The target is a cupin domain-containing protein from an Actinomycetes bacterium.

Target sequence: MTSYRLVDAADFEGRRKPVARELGARAVKLNQFDSQPGQGGHEHDERESGQEEVYVALRGSGVLRVDGEEVPLEPGRYVLVEPEATRQVVAGPEGLSYAVVGAVVESGS

Starting nanobody, numbered sequentially along its chain: QVQLAESGGGLVQAGGSLRLSCAASGRTSSLVAMGWFRQAPGKERDFVAGILVSSTIRYYADSVKGRFTITRDNYKNTLYLQMDSLKPEDTAVYYCKGWRLIDEDNETDDVWGQGTLVTVSS

Modelled complex:
């Protein structure tokens, strides 16, 4: 019995690594993506889920597009994206490893 | 299929300038990124500068920032590297590289040019 669980990025195959799901996390969503140069995710939003997301570069560099605005993504930069904003990440010429941390924004109070 | 052809290499004295060109032909609409790498004798091939085709952001290795400028002419499908304030340490074979989109999962593969030699004499 332990009070923690772990996985390593090497335990996953493919670009998308559903880290929080594999850990069995109940409240926090976390995916890691290891993208080749020029590789991009889908352009999408999180209106239906209601999740705010923080984008974190781990290695390399790239661009995060938010509602048509380009935001350089590199280690040491953190970007919060509101659920309704359209976003897409594209890996730069050296590739990009990044994580997306998400949680549902509670409405009202 | 994409083919890349470099030109513009040569011999230049330290402090001088050169402009490298990389002409892309074939299915160039599949290119999503392009860049320049260089390989000095006895060394690995190192990143120099790069672009994403659909972005205004330019990427540079720290060793060339402020001296080199990468640009692309979309109509000519040509990538340029303007090299100013050249140093003997910049001596290398310079390779153009492209990344092609190959399937629906946004996977890419790479394509290389043949290289062009730049020699910077002291």
């Amino acid at each position: 019995m332990t009070s923690y669980r772990l996985v390593d990025a090497a335990d996953f195959e493919g670009r998308r690594k559903p880290v929080a799901r594999e850990l069995g996390a109940r409240a926090v969503k976390l995916n890691q993506f290891d993208s080749q140069p020029g590789q991009g995710g889908h352009e999408h939003d999180e209106r239906e889920s209601g999740q705010e997301e923080v984008y974190v570069a781990l290695r390399g560099s790239g661009v995060l597009r938010v509602d048509g605005e380009e935001v350089p993504l590199e280690p040491g930069r953190y970007v919060l994206v509101e659920p309704e904003a359209t976003r897409q990440v594209v890996a730069g010429p050296e590739g990009l490893s990044y994580a997306v941390v998400g949680a549902v924004v509670e409405s009202g109070s | 299929q994409v083919q890349l052809a470099e030109s513009g290499g040569g011999l230049v004295q330290a402090g001088g300038s050169l402009r490298l060109s990389c002409a892309a032909s074939g299915r160039t609409s599949s290119l999503v990124a392009m860049g320049w790498f260089r390989q000095a004798p006895g060394k690995e091939r190192d990143f120099v500068a790069g672009i994403l085709v659909s972005s205004t952001i330019r990427y540079y290795a720290d060793s060339v920032k402020g001296r080199f400028t990468i640009t692309r002419d979309n109509y000519k499908n040509t990538l340029y590297l303007q090299m100013d304030s050249l140093k003997p340490e910049d001596t290398a074979v310079y390779y153009c590289k492209g990344w092609r989109l190959i399937d629906e999962d946004n996977e890419t593969d790479d394509v290389w040019g043949q290289g062009t030699l730049v020699t910077v004499s002291s």

All structures and binding outcomes here are computed predictions of the complex, not measurements.

Does S55K bring about stronger predicted binding than that of the starting nanobody, the initial parent sequence?

Result: No, predicted binding weakens sharply. The binder's Ser55, in CDR2, hydrogen bonds to the target's Glu70, whereas the lysine variant cannot be placed reliably on the target. Lysine could in principle pair with glutamate, but its long chain may be a poor fit where a short hydroxyl serves.

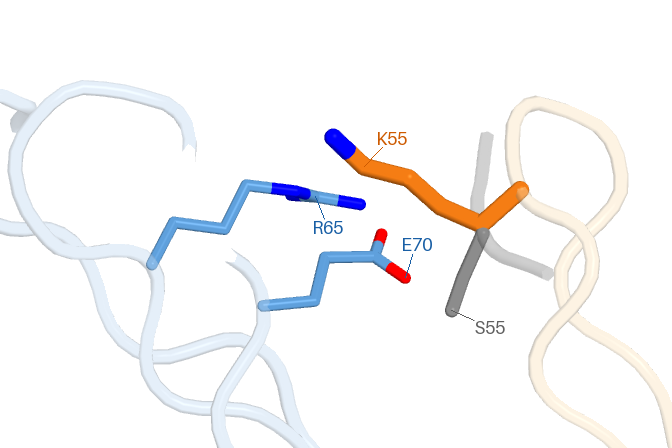
S55K laid onto the parent's pose near target Arg65 and Glu70, with the old side chain gray, the new one orange and target residues blue. Only one of the repeated predictions is pictured each time, with dashes for its possible hydrogen bonds; the description keeps to bonds found in a majority of the models.

Is the V32I+I57L variant predicted to bind better than, worse than or the same as the parent sequence?

Result: Much worse. In the parent, Val32 of CDR1 rests on the target's Gly38, and Ile57 of CDR2 lies against the target's Val63 and Pro72. Both changes keep a hydrophobic side chain, yet the variant's pose is uncertain. Added bulk at 32 or a new shape at 57 could be responsible, and this pair does not separate them.

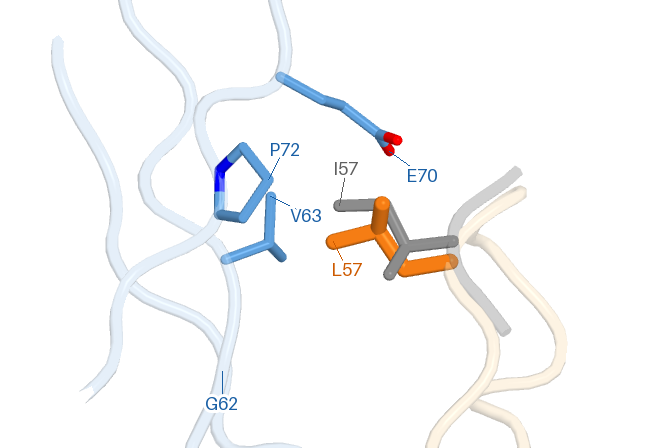
I57L beside target Gly62, Val63, Glu70 and Pro72.

How does the I57V+E107K variant stack up against the parent sequence on predicted binding?

Result: Behind it. Valine is a carbon shorter than the binder's Ile57 and may cover the target's Val63 and Pro72 less well. The other change reverses the charge of CDR3's Glu107, which only grazes the target's Gln36 and Gln39. No dependable pose emerges, and either change could account for the loss.

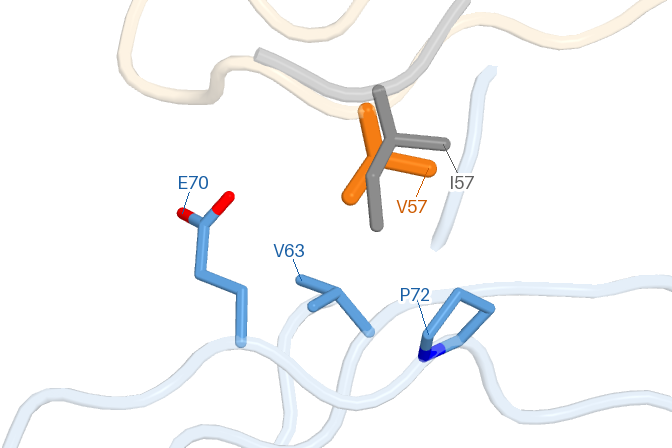
I57V beside target Val63, Glu70 and Pro72.

Does L52G+N106D leave predicted binding intact?

Result: No, it impairs it. CDR2's Leu52 covers the target's Val90, Ala91 and Gly92, while CDR3's Asn106 hydrogen bonds to the target's Gln39 and the backbone of Gly40. Glycine removes the hydrophobic side chain, and aspartate replaces an amide that can donate hydrogen bonds with a negative charge. Both are plausible costs, though the variant's pose is too uncertain to show which contacts go.

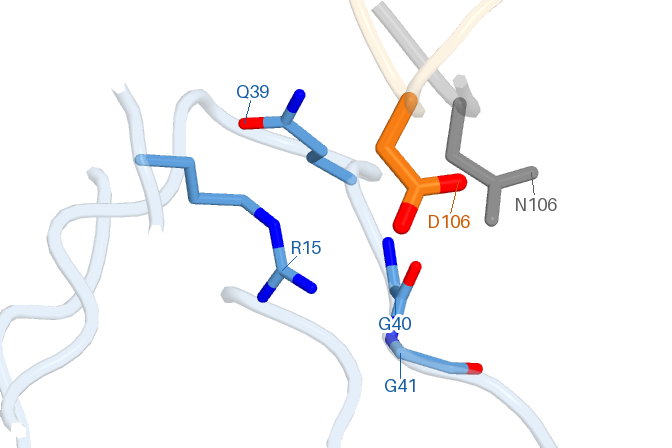
N106D laid onto the parent's pose near target Arg15, Gln39, Gly40 and Gly41.

Is the interaction with the target likely to be reinforced by L52Y+T108L?

Result: No, it is predicted to be severely undermined. Tyrosine puts a large ring where the binder's Leu52 fits against the target's Val90 to Gly92. In CDR3, leucine removes the hydroxyl of Thr108, a residue that hydrogen bonds to the target's Gln36 and the backbone of Pro37. The model finds no convincing placement, perhaps through crowding, lost hydrogen bonds or both.

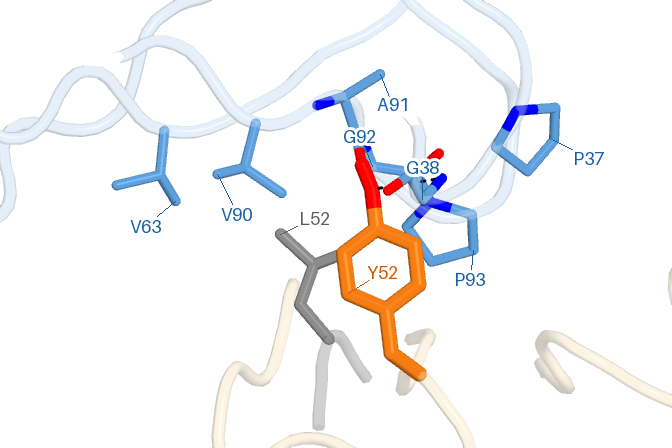
L52Y among target Pro37, Gly38, Val63 and Val90 to Pro93.

Does V32N+D105N bring about stronger predicted binding than that of the parent sequence?

Result: No, predicted binding weakens. A polar amide replaces the binder's Val32 against the target's Gly38, and CDR3's Asp105, at the fringe of the target's Gln39, loses its charge. The pose again becomes unreliable. Both variants altering Val32 have fared poorly, which suggests valine suits this spot, but each carries a second change.

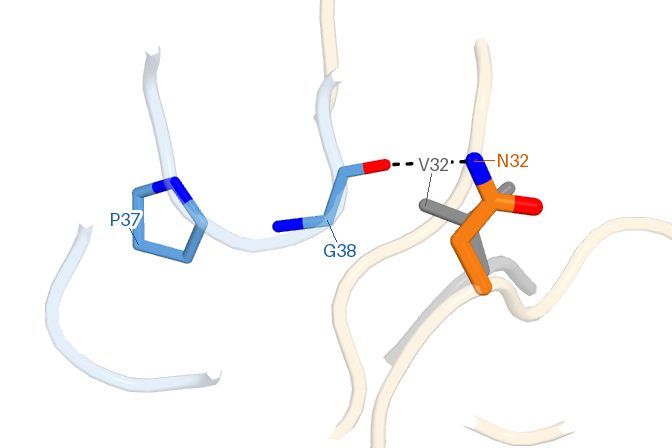
V32N beside target Pro37 and Gly38.

Is the L52I+I57L variant predicted to bind better than, worse than or the same as the parent sequence?

Result: Better, and it becomes the parent sequence. The binder's Ile52 still covers the target's Val90, Ala91 and Gly92, and its Leu57 still meets Val63 and Pro72. Elsewhere, the binder's Ala33 gains contact with the target's Pro37, while its Tyr59 loses contact with Gly92.

Only the branching of the side chains differs, so a closer hydrophobic fit is a reasonable inference, though neither change can be credited alone. Since Leu57 is acceptable here, suspicion for the V32I+I57L loss shifts toward Ile32.

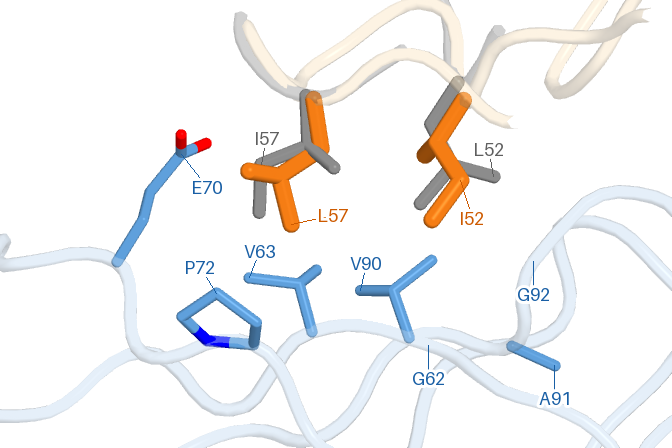
L52I+I57L with target Gly62, Val63, Glu70, Pro72 and Val90 to Gly92.

How does the L101V+D103N variant stack up against the parent sequence on predicted binding?

Result: Ahead of it, so both changes are carried forward. Neither CDR3 position makes lasting contact with the target, before or after. Elsewhere, the binder's Ile52 reaches the target's Val63, its Ala33 leaves Pro37, and the backbone hydrogen bond to the target's Gln39 passes from Asn106 to Asp105. The loop may settle differently, but the contacts do not clearly explain the gain.

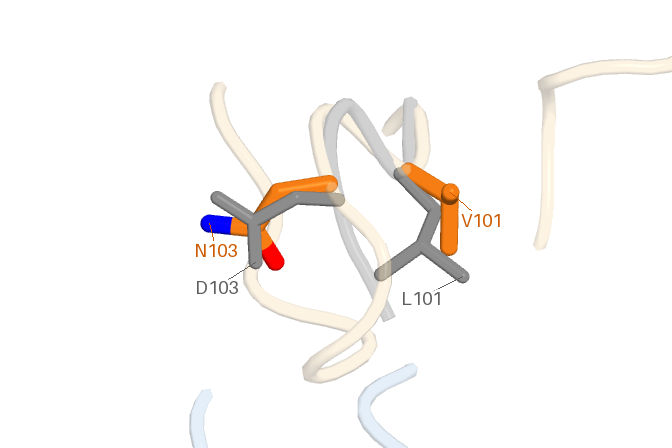
L101V+D103N, with no target residue near enough to be drawn.

Does S55H leave predicted binding intact?

Result: No, it impairs it badly. The binder's Ser55 hydrogen bonds to the target's Glu70, and with histidine there is no trustworthy pose. Histidine can donate a hydrogen bond, as lysine can, so that ability is apparently not enough. The size of the side chain and the position of its donor probably matter too.

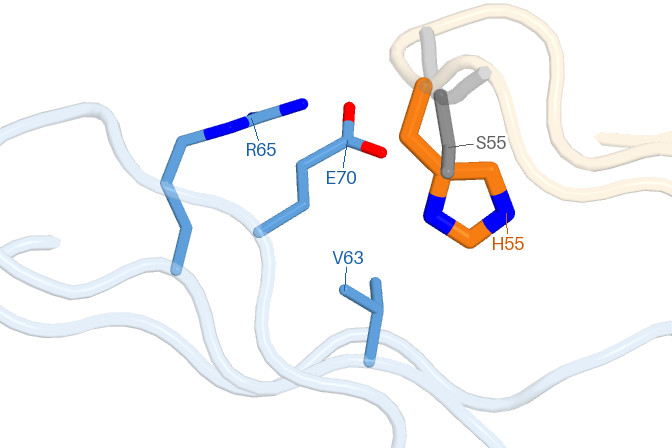
S55H beside target Val63, Arg65 and Glu70.

Is the interaction with the target likely to be reinforced by W99Y?

Result: Yes, it is predicted to be reinforced, and this variant is the new parent sequence. CDR3's Trp99 lies against the target's Pro37 and Pro93. Tyrosine keeps both contacts and adds a hydrogen bond to the backbone of Pro93. Aromatic rings pack well on proline, and tyrosine also offers a hydroxyl to an exposed carbonyl. With only one change made, the gain belongs to Tyr99, plausibly through that bond.

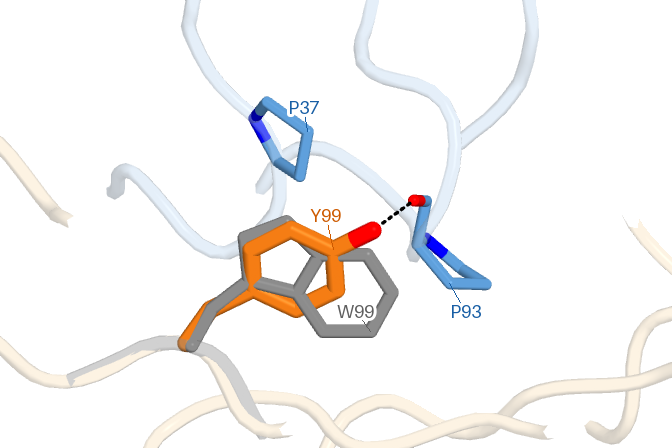
W99Y with target Pro37 and Pro93.

Does E104P+T108Q bring about stronger predicted binding than that of the parent sequence?

Result: No, predicted binding weakens greatly. In the parent, Thr108 hydrogen bonds through its backbone to the target's Gln36 and also bonds to the backbone of Pro37. Gln108 makes neither bond and leans on the target's Gln39 instead. CDR3's Glu104 only brushes the target's His42, and proline has no stable contact. The binder's Asp105 also loses its bond to Gln39, suggesting a disturbance that spreads along the loop.

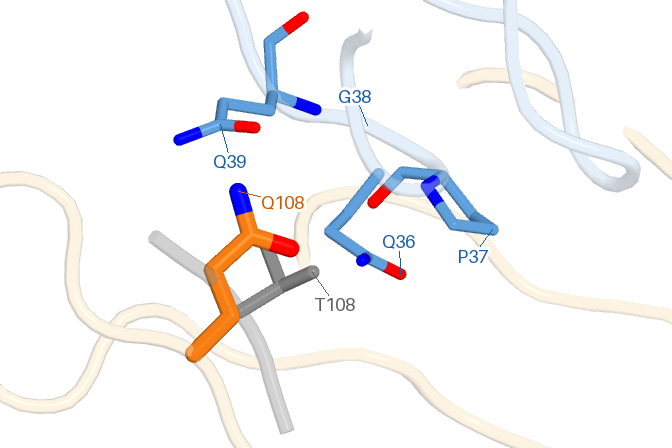
T108Q beside target Gln36, Pro37, Gly38 and Gln39.

Is the A33V+E104P variant predicted to bind better than, worse than or the same as the parent sequence?

Result: Worse. CDR1's Ala33 hardly reaches the target's Gly38, whereas Val33 packs against Pro37 and Pro93. The binder's Pro104 again stays off the target. Meanwhile, Tyr99 loses its hydrogen bond to the target's Pro93, Asp105 loses its bond to Gln39, and Ile52 parts from Ala91. Valine may crowd Tyr99, or proline may constrain CDR3. Either way, the new packing does not appear to repay what is lost.

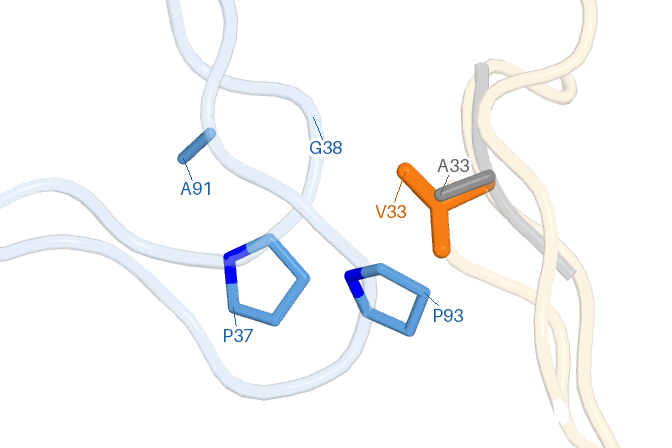
A33V with target Pro37, Gly38, Ala91 and Pro93.

How does the S55T variant stack up against the parent sequence on predicted binding?

Result: Far behind it. Threonine keeps the hydroxyl of the binder's Ser55 and adds only a methyl group, yet it merely presses against the target's Glu70 without the hydrogen bond. The methyl probably prevents the hydroxyl from lining up. Together with the lysine and histidine results, this points to a site with little tolerance for anything larger than serine.

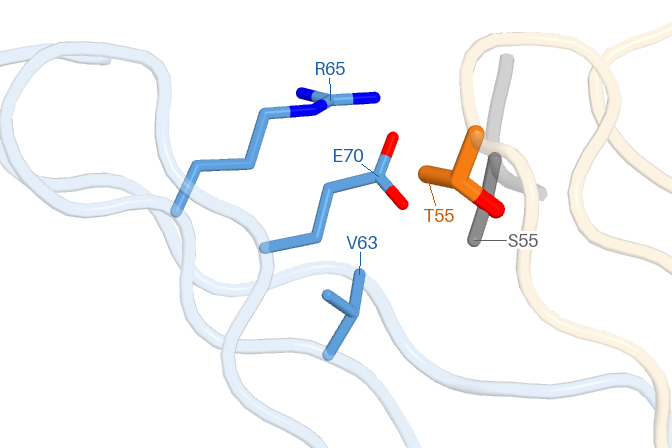
S55T beside target Val63, Arg65 and Glu70.

Does T108Q on its own leave predicted binding intact?

Result: No, it impairs it severely. The binder's Gln108 only skims the target's Gln36 and Pro37, where threonine hydrogen bonds to both. The binder's Asn106 also loses its bond to the backbone of the target's Gly40, and Ile52 comes away from Val63. Glutamine is polar but probably too long to hold the loop close. This change alone is enough for a large loss like that of E104P+T108Q.

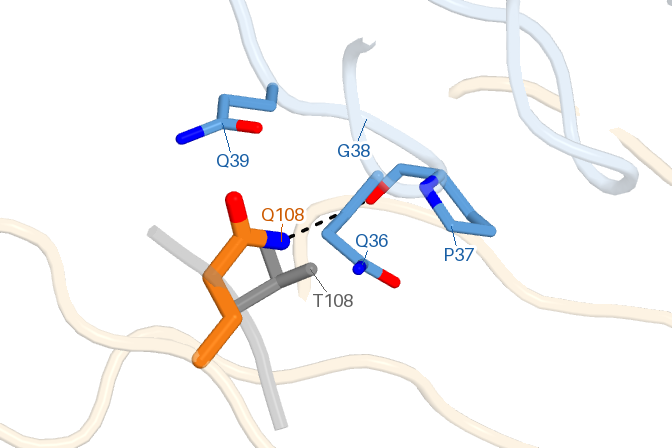
T108Q alone, with target Gln36, Pro37, Gly38 and Gln39.

Is the interaction with the target likely to be reinforced by S55T+E104P?

Result: No, it is predicted to be greatly undermined. The binder's Thr55 again touches the target's Glu70 without hydrogen bonding, and Pro104 gives up the faint contact with the target's His42. S55T is very costly by itself, and proline does not rescue it. The effect of E104P alone remains unknown.

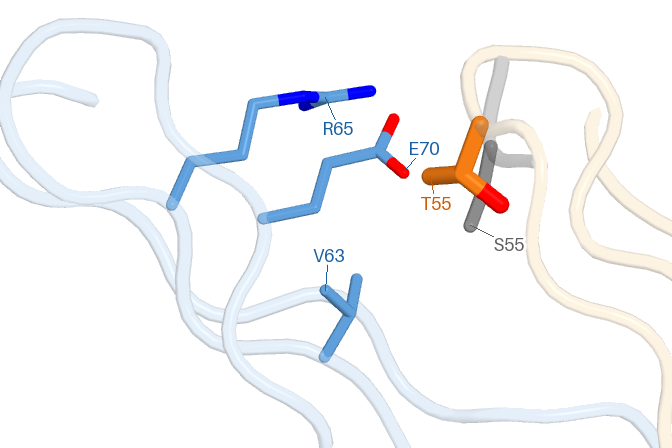
S55T, from the S55T+E104P variant, beside target Val63, Arg65 and Glu70.

Does N106G+T108Q bring about stronger predicted binding than that of the parent sequence?

Result: No, predicted binding falls steeply. The binder's Asn106 hydrogen bonds to the backbone of the target's Gly40, while glycine holds no contact. Gln108 does bond to the backbone of the target's Pro37 here, but the bond to Gln36 is gone, as is the one from the binder's Asp105 to Gln39. Since T108Q alone causes a large loss, glycine's share is unclear.

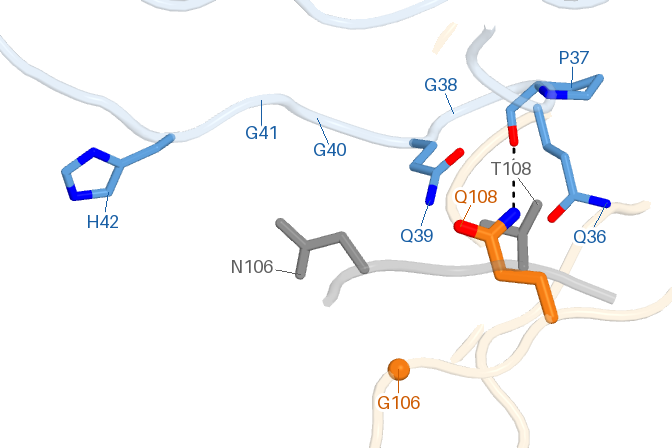
N106G+T108Q along the target loop from Gln36 to His42.

The best design carries L52I+I57L+W99Y+L101V+D103N. It has a confidently modelled interface and is predicted to bind far better than the starting nanobody.

Final sequence: QVQLAESGGGLVQAGGSLRLSCAASGRTSSLVAMGWFRQAPGKERDFVAGIIVSSTLRYYADSVKGRFTITRDNYKNTLYLQMDSLKPEDTAVYYCKGYRVINEDNETDDVWGQGTLVTVSS

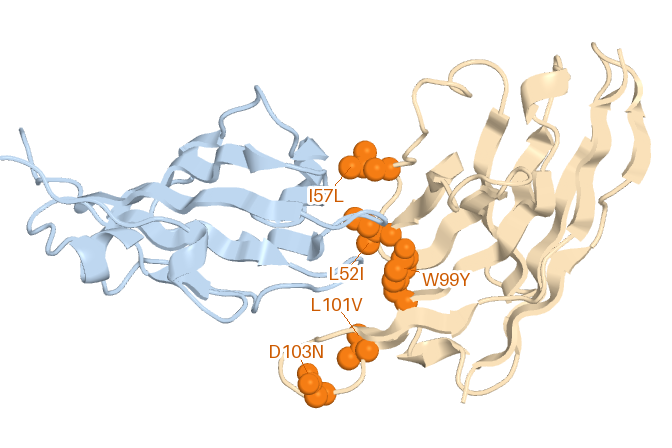
The whole final complex, with the target pale blue, the binder pale orange and the side chains that differ from the start as orange spheres.

Against the target's Val63, Pro72 and Val90 to Gly92, the predictions favor medium-sized aliphatic side chains, with binder Ile52 and Leu57 the best pair tried. Against the target's Pro37 and Pro93, they favor tyrosine at 99, which combines ring packing with a backbone hydrogen bond. Binder Phe47 and Tyr59 also pack on Pro93, and Val32 rests on Gly38.

The polar contacts appear to need short, precisely placed side chains, above all binder Ser55 for the target's Glu70 and Thr108 for Gln36 and Pro37. Around these, binder Ser54 bonds to Arg65, Thr56 to Glu70, Tyr59 to Gly62, the Asp105 backbone to Gln39 and Asn106 to Gly40. Off the interface, the predictions prefer Val101 and Asn103 as a pair.

They argue most clearly against enlarging the binder's Ser55, even by a methyl group, or lengthening Thr108 to glutamine. With less certainty, because these changes came only in pairs, they also disfavor replacing Val32 or Asn106, valine at 33 or 57, glycine or tyrosine at 52, and proline at 104.